The target is a carbohydrate kinase family protein from Streptomyces clavuligerus.

Target sequence: MSTRHGTHGTHHGTPATGDRPPCLDPLARLRAPGDPDRDVYLTGTVFLDIILTGLDSAPVRGTESWARGMGSSPGGVANMATALARLGLRTSLAAAFGDDHYGDYCWDALEQGEGIDLSLSRTVPGWHSPVTVSMAYEGERTMVSHGHEAPPPGPRGR

Starting binder, a 64-residue minibinder: MIEIEISDDFYVEAERERDGDGDYLVVYAYYYDNPDDPKVEVEVKLSATLLPYIEARLELYSRR

Structure prediction before any mutation:
Amino acid sequence: MSTRHGTHGTHHGTPATGDRPPCLDPLARLRAPGDPDRDVYLTGTVFLDIILTGLDSAPVRGTESWARGMGSSPGGVANMATALARLGLRTSLAAAFGDDHYGDYCWDALEQGEGIDLSLSRTVPGWHSPVTVSMAYEGERTMVSHGHEAPPPGPRGR
Amino acid sequence: MIEIEISDDFYVEAERERDGDGDYLVVYAYYYDNPDDPKVEVEVKLSATLLPYIEARLELYSRR
């Protein structure tokens, strides 16, 4: 819901021009020509992390545990990229993303949700996103991961 | 050193460090259930332009 109230009032609840959001780089006025466009460049594997919490019993073969909560977020190298971006560093991430719903979720969460530059990243046709499922019980965590090695970037690296 | 939650499983500790080569932001990454074995460590050299900004950001996180 980007607006409320249809045709009046809040449709342009936009404050005066002086209240526009600041630029993505609050230090832009202090940077010199020739400074790098990004503060940090990262590369690595991005997983979709599925995190089950509040299990009513330990995961045991042949049984079913019920989790009271579930979260998801981009994981792997994306955890560090997110941390750096939240500290205000202009962060660029070069990674491969699946062309599936998991890859779309991770891309949007990192780019739109965290302001991370993904211009050096790629969506790989026909490639399944890596996934980790995490289950925490009584201070211990069990994880199961699945993924395929990403093809090398560019036409030469098929 | 400050602590920043990233997800339900993962957090980072961050601090500014200084040595003979300059100022750095150092970030240690942990899973909550294994805080004595950090998974990732990153160092970012801070220019004179970034240093006061990063210090202000660390201060804001320490108050939350």

Every structure and binding effect described here is predicted by computation rather than measured.

Q: What does I2K/A14I/Y31I, spread over the binder's first three strands, do to the starting design?

A: Computed binding goes down, and the mutant has no reliable placement on the target. In the starting design, I2 and A14 only graze target L87, while Y31 lies against target R141. Any of the three substitutions could be responsible. The starting design remains the parent, the best design so far and the basis for the next mutant.

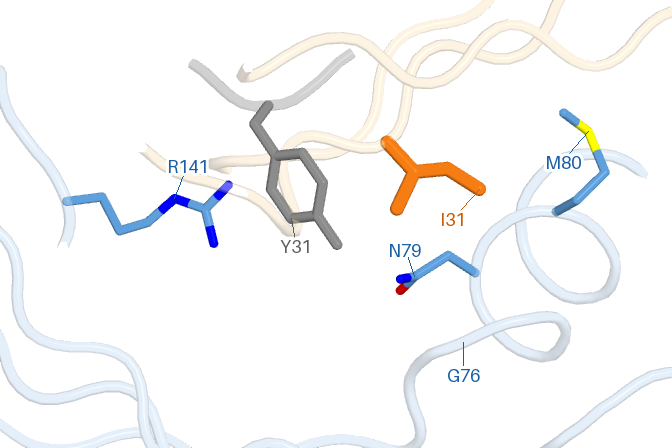
Y31I overlaid on the parent's pose, with the old side chain gray, the new one orange and target G76, N79, M80 and R141 blue. Here and below, any dashes link polar atoms that lie close in one sampled model; only those that persist from model to model count as bonds in the text.

Q: How does L60M, in the binder's helix, compare with the parent?

A: It is a better predicted binder and becomes the new parent. Neither leucine nor the more flexible methionine makes a lasting contact with the target, so the contacts do not explain the gain.

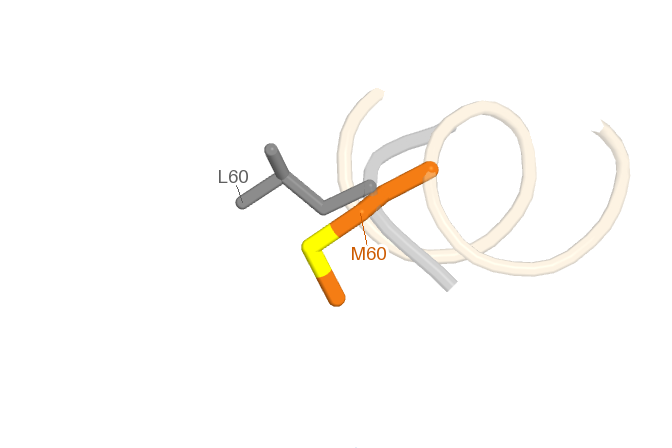
L60M, with no target residue near enough to be drawn.

Q: What happens with V12Q, in the second strand?

A: Predicted affinity is much lower, and no dependable complex emerges. The parent's V12 rests on A83 in a target helix. Alanine's methyl group suits a compact nonpolar partner, whereas glutamine is longer and would probably bury an amide without satisfying its hydrogen bonds. Valine stays.

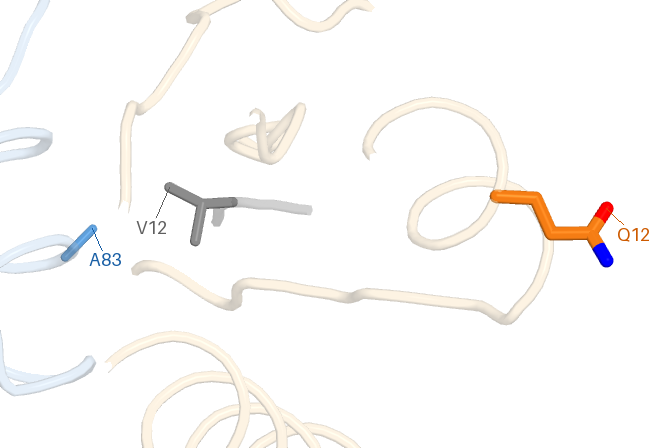
V12Q overlaid on the parent's pose, beside target A83.

Q: What is the effect of T49L, in the loop before the helix?

A: The modelled interface deteriorates, so threonine is kept. Both side chains lie against target L30, which leaves the loss unexplained by contacts. Making a residue more hydrophobic does not automatically help, even beside a leucine.

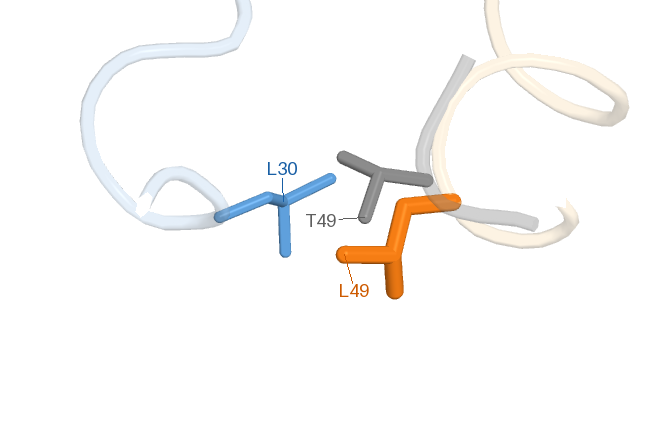
T49L next to target L30.

Q: How does E5K/Y31D/Y53I, involving two strands and the helix, fare?

A: Computed binding goes up sharply, and all three substitutions are carried forward. Binder K5 forms a backbone hydrogen bond to target R86, which E5 only brushes in the parent. Binder D31 gives up the tyrosine's packing on target R141 and M143. Binder I53 trades target P26 and G88 for L30 and R31 while keeping L27, a plausible fit for a branched aliphatic side chain among leucines.

Elsewhere, binder A14, L25 and V44 gain target L87, L89 and H5, respectively, while binder T49, L50 and Y61 lose target L30, L27 and L87. No single substitution can take the credit, but an aromatic ring at binder position 31 is evidently dispensable here.

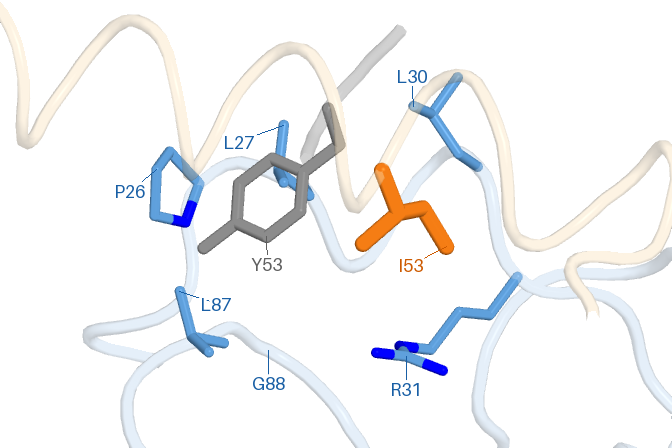
Y53I among target P26, L27, L30, R31, L87 and G88.

Q: What follows from V44T/A48E/I53D, running from the fourth strand into the helix?

A: The mutant is expected to be a much weaker binder, and its position on the target is uncertain. The parent's V44 sits against target H5 and L89, and I53 against target L27, L30 and R31, while A48 makes no regular contact. Placing a hydroxyl and a carboxylate beside leucines is a likely cost, though the substitutions cannot be separated. None is kept.

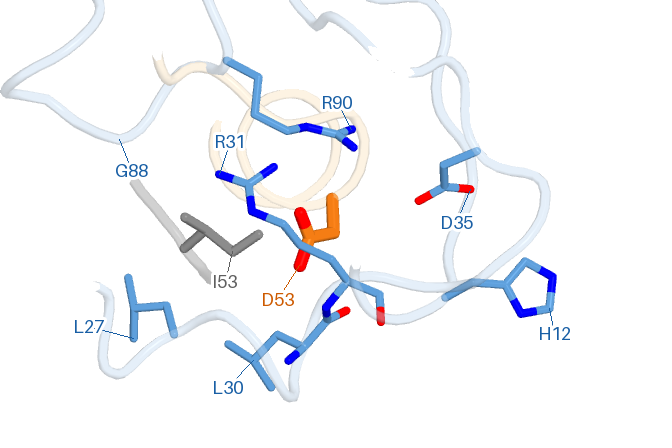
I53D overlaid on the parent's pose, with target H12, L27, L30, R31, D35, G88 and R90.

Q: How does D8E/E41K/R57E, in a loop, the fourth strand and the helix, affect the complex?

A: Predicted affinity is far lower, and the parent is retained. Binder E8 packs on target I51 and T53 just as D8 does. Binder K41 loses the glutamate's backbone hydrogen bonds to target M1 and T3 and its packing on S2. Binder E57 still touches target L87, but lacks the arginine's salt bridge to target D25 and hydrogen bond to the R86 backbone.

The binder shifts, its Y61 gaining target L87 while its A14 and V44 lose target L87 and H5. Glutamate cannot donate a hydrogen bond to a backbone carbonyl and would repel an aspartate, so R57E is a reasonable suspect, as is E41K.

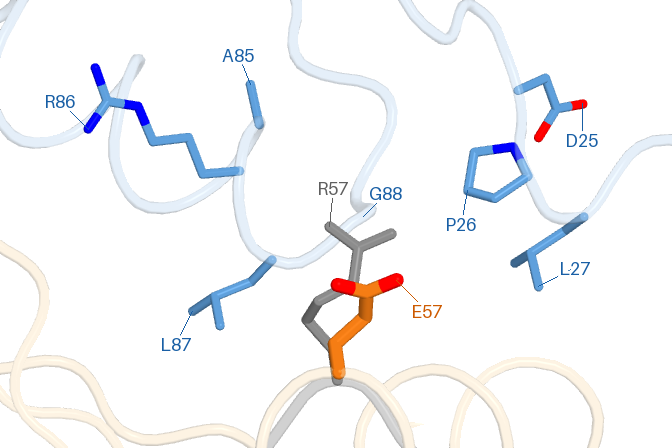
R57E with target D25, P26, L27, A85, R86, L87 and G88.

Q: What does A29L do in the third strand?

A: The modelled interface improves, making this mutant the parent. Alanine scarcely reaches target M80, whereas leucine packs against N79 on the same target helix, probably filling spare room. Binder V27 and Y61 also gain target L84 and L87, although binder A14 and L25 lose target L87 and L89.

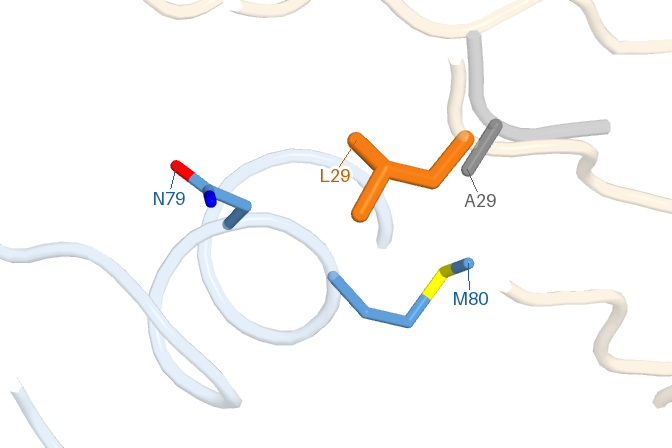
A29L beside target N79 and M80.

Q: And L29Q, at the same position?

A: Computed binding goes down steeply, so leucine stays. Glutamine only skims target N79 and M80, the binder shifts, and its D33 loses a hydrogen bond to the backbone of target R141. Although asparagine is polar, the space beside target N79 seems to call for nonpolar bulk, which alanine supplies less of and glutamine supplies poorly.

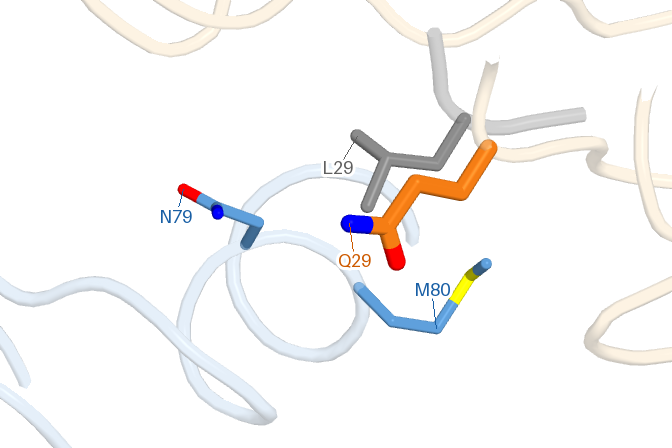
L29Q beside target N79 and M80.

Q: How does L25H/L29E/I54V, in the third strand and the helix, perform?

A: It is a far poorer predicted binder, with no trustworthy docked arrangement, and is dropped. In the parent, L25, L29 and I54 lie on target L87, N79 and L89, respectively. The mutant makes the first two more polar and shortens the third. A penalty for glutamate would agree with the L29Q result, but its share is unknown.

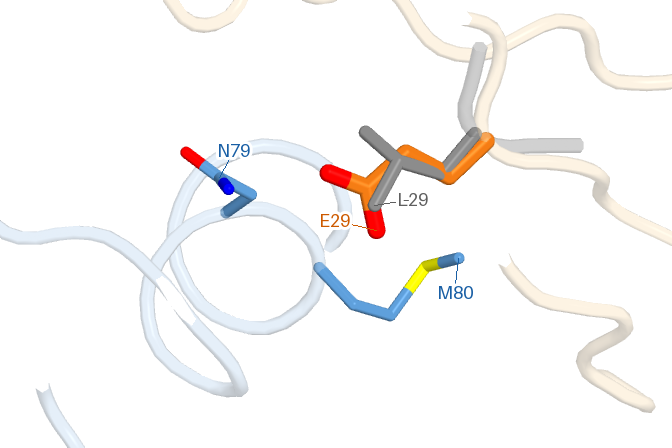
L29E overlaid on the parent's pose, near target N79 and M80.

Q: What comes of I4F/I6L/S7N, all in the first strand?

A: Predicted affinity is about the same, and the parent stands. Binder F4 extends the isoleucine's contact with target L87 to A83 and R86. Binder N7 packs on target I51 and hydrogen bonds to S73, both of which serine hardly reaches. Binder L6 keeps target N79 but loses T82 and A83.

As the pose shifts, binder A14 and V27 gain target L87, binder K5 and Y61 lose their hold on target R86, and binder D8 leaves target I51. The gains and losses may simply cancel.

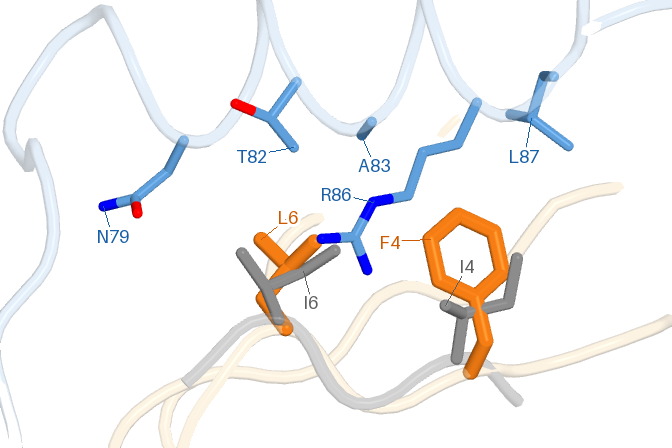
I6L and I4F with target N79, T82, A83, R86 and L87.

Q: What is the result of S7G/D9E/R57Y, in the first strand, the following loop and the helix?

A: The modelled interface deteriorates severely, leaving no credible binding position, and the parent is unchanged. Its S7 is peripheral, but D9 packs on target I51, hydrogen bonds to S134 and forms a salt bridge with R141. Its R57 bonds to the backbone of target R86 and lies along L87 and G88. Glutamate keeps the charge but may overshoot its partners, tyrosine replaces a flexible cation with a rigid ring, and glycine may loosen the strand. Any of these could contribute.

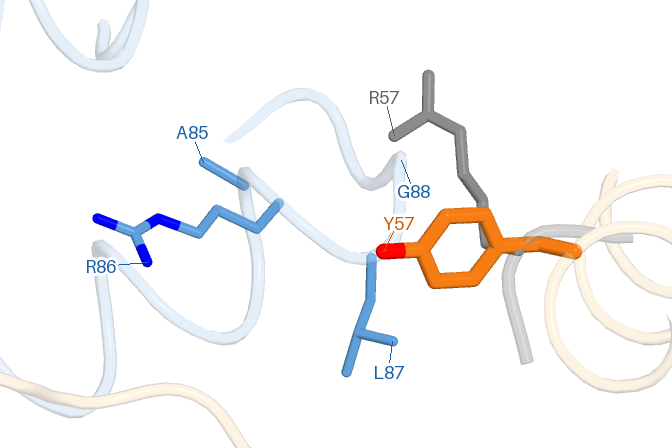
R57Y overlaid on the parent's pose, with target A85, R86, L87 and G88.

Q: How does L50P, near the start of the helix, behave?

A: It is expected to be a much weaker binder and is set aside. The parent's L50 packs on target D39 and L89, while the mutant adopts a different pose in which proline only brushes target D35. Proline has less reach and restricts the backbone, so lost packing and altered local geometry are both plausible causes.

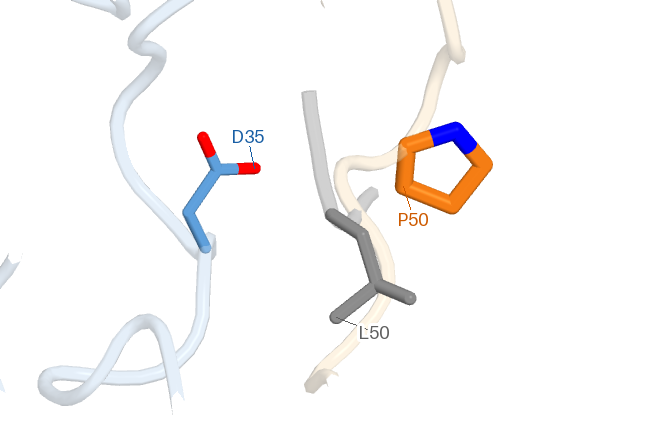
L50P near target D35, with the parent overlaid on the mutant's pose.

Q: What does I6L/D33N/R57K, in a strand, a loop and the helix, change?

A: Computed binding holds roughly level, and the parent is kept. Binder L6 covers target N79, T82 and A83, like isoleucine. Binder N33 retains packing and a backbone hydrogen bond at target R141, but loses the salt bridge and the contact with E140. Binder K57 stays on target L87 and G88 without bonding to R86. Binder D9 and I53 gain target M143 and L30. The lost polar interactions appear nonessential, at least in this combination.

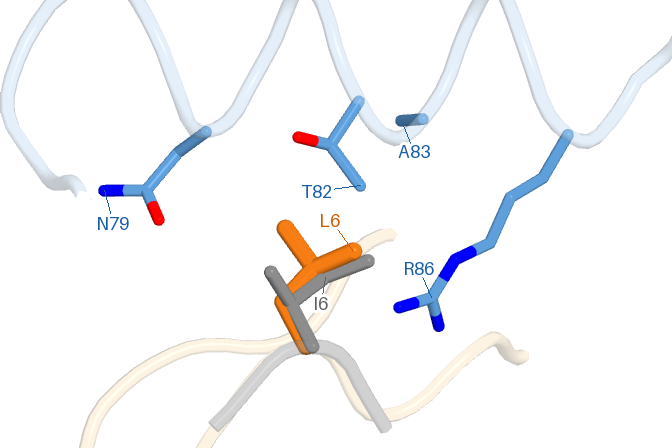
I6L with target N79, T82, A83 and R86.

Q: How does I6L/D9I/L50P, also in a strand, a loop and the helix, compare?

A: Predicted affinity is much lower, no convincing pose is found, and the mutant is discarded. Isoleucine cannot reproduce the polar bonds of binder D9 to target S134 and R141. However, L50P alone already carries a large penalty, so this mutant cannot establish the cost of D9I. I6L, tolerated in earlier combinations, is the least likely cause.

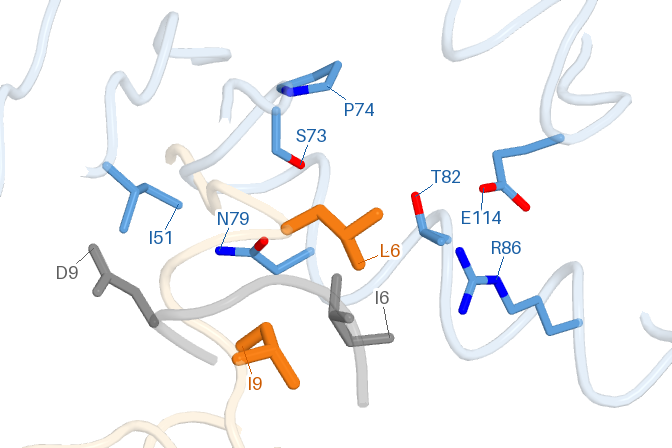
I6L and D9I overlaid on the parent's pose, with target I51, S73, P74, N79, T82, R86 and E114.

Q: What about N34M, in the loop after the third strand?

A: The modelled interface is neither better nor worse to any real extent, so asparagine stays. It has no stable target contact, and methionine merely grazes target M1. The binder shifts, its D31 gaining a salt bridge to target R141 as its D8 loses a backbone hydrogen bond to that residue, perhaps an even exchange.

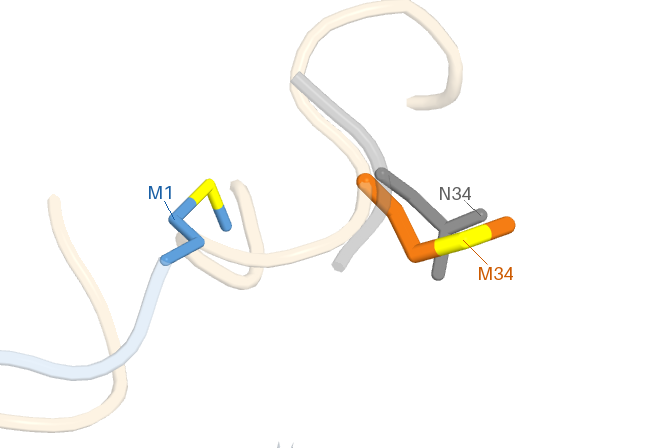
N34M near target M1.

Q: What does I6L do on its own?

A: Computed binding is essentially unchanged, and the parent remains. Leucine occupies the same surface on target N79, T82 and A83, though binder D8 loses its packing on target I51. This site apparently accepts either branching pattern in a nonpolar side chain of this size.

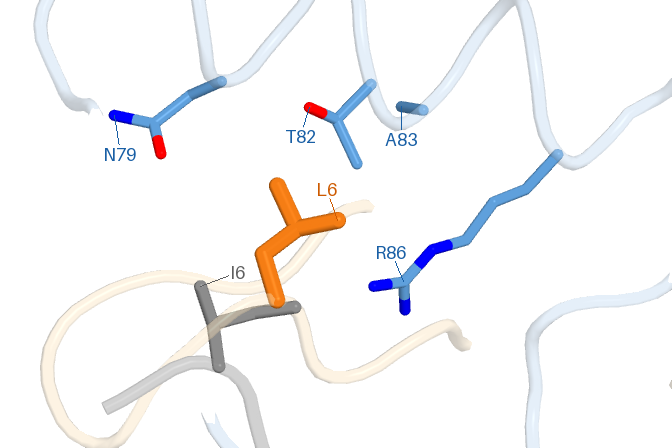
I6L alone, with target N79, T82, A83 and R86.

Q: How does I6T/L25D/V42W, across three strands, turn out?

A: The mutant is a much poorer predicted binder, cannot be placed with confidence, and is not kept. Binder I6 and L25 supply nonpolar packing around target A83 and L87, which threonine and aspartate would probably weaken. Binder V42 lies on target M80, where tryptophan may be too bulky. Their individual effects remain unresolved.

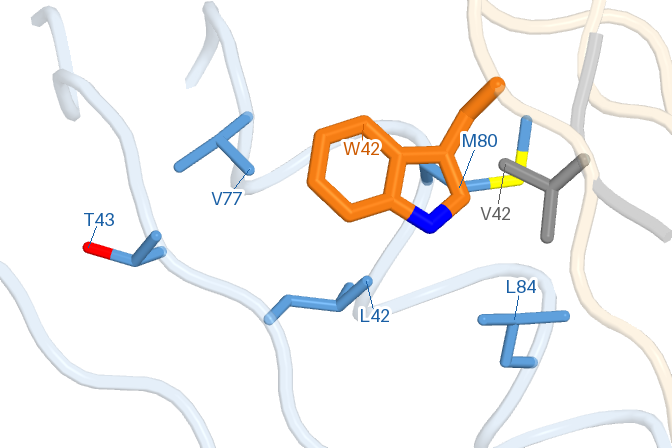
V42W overlaid on the parent's pose, with target L42, T43, V77, M80 and L84.

The best design overall carries E5K/A29L/Y31D/Y53I/L60M. It is expected to be a much stronger binder than the starting design, and its interface is modelled with confidence.

Final sequence: MIEIKISDDFYVEAERERDGDGDYLVVYLYDYDNPDDPKVEVEVKLSATLLPIIEARLEMYSRR

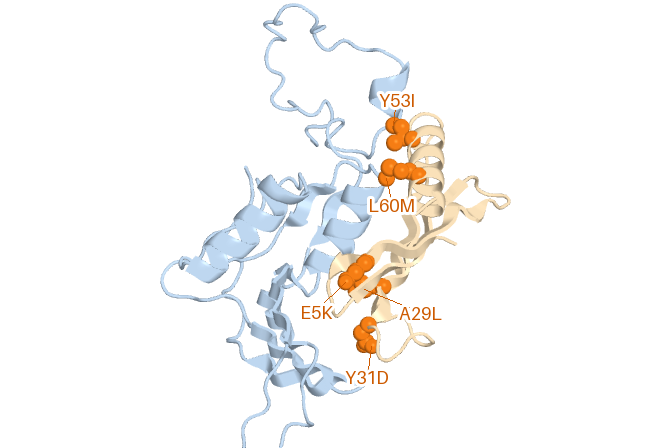
The whole final complex, with the target pale blue, the binder pale orange and side chains that differ from the start as orange spheres.

The predictions favor a largely nonpolar binder face covering the target helix from N79 to L87 and the adjoining L89. Single substitutions give the clearest guidance: compact valine at binder position 12 against target A83, leucine at 29 against N79, and leucine at 50 against D39 and L89. Position 6 accepts isoleucine or leucine. Binder I4, F10, L25, V27, V40, V42, V44, I54 and Y61 complete this face, though none is tested alone. Binder K5, D31 and I53 are supported only as a group, and M60 helps for no evident reason.

Around that face, the predictions favor keeping binder D8 and D9 by target I51 and R141, with D9 also bonding to S134. Binder position 33 accepts aspartate or asparagine to bond with the target R141 backbone, and position 57 a long, positive arginine or lysine along target L87 and G88, the alternatives being tested only in combination.

The substitutions to avoid for predicted affinity are glutamine at binder position 12 or 29, leucine at 49 and proline at 50. Combinations that put acidic side chains on the nonpolar face, replace D9 or remove the positive charge at 57 are also disfavored, with less certainty about which substitution is responsible.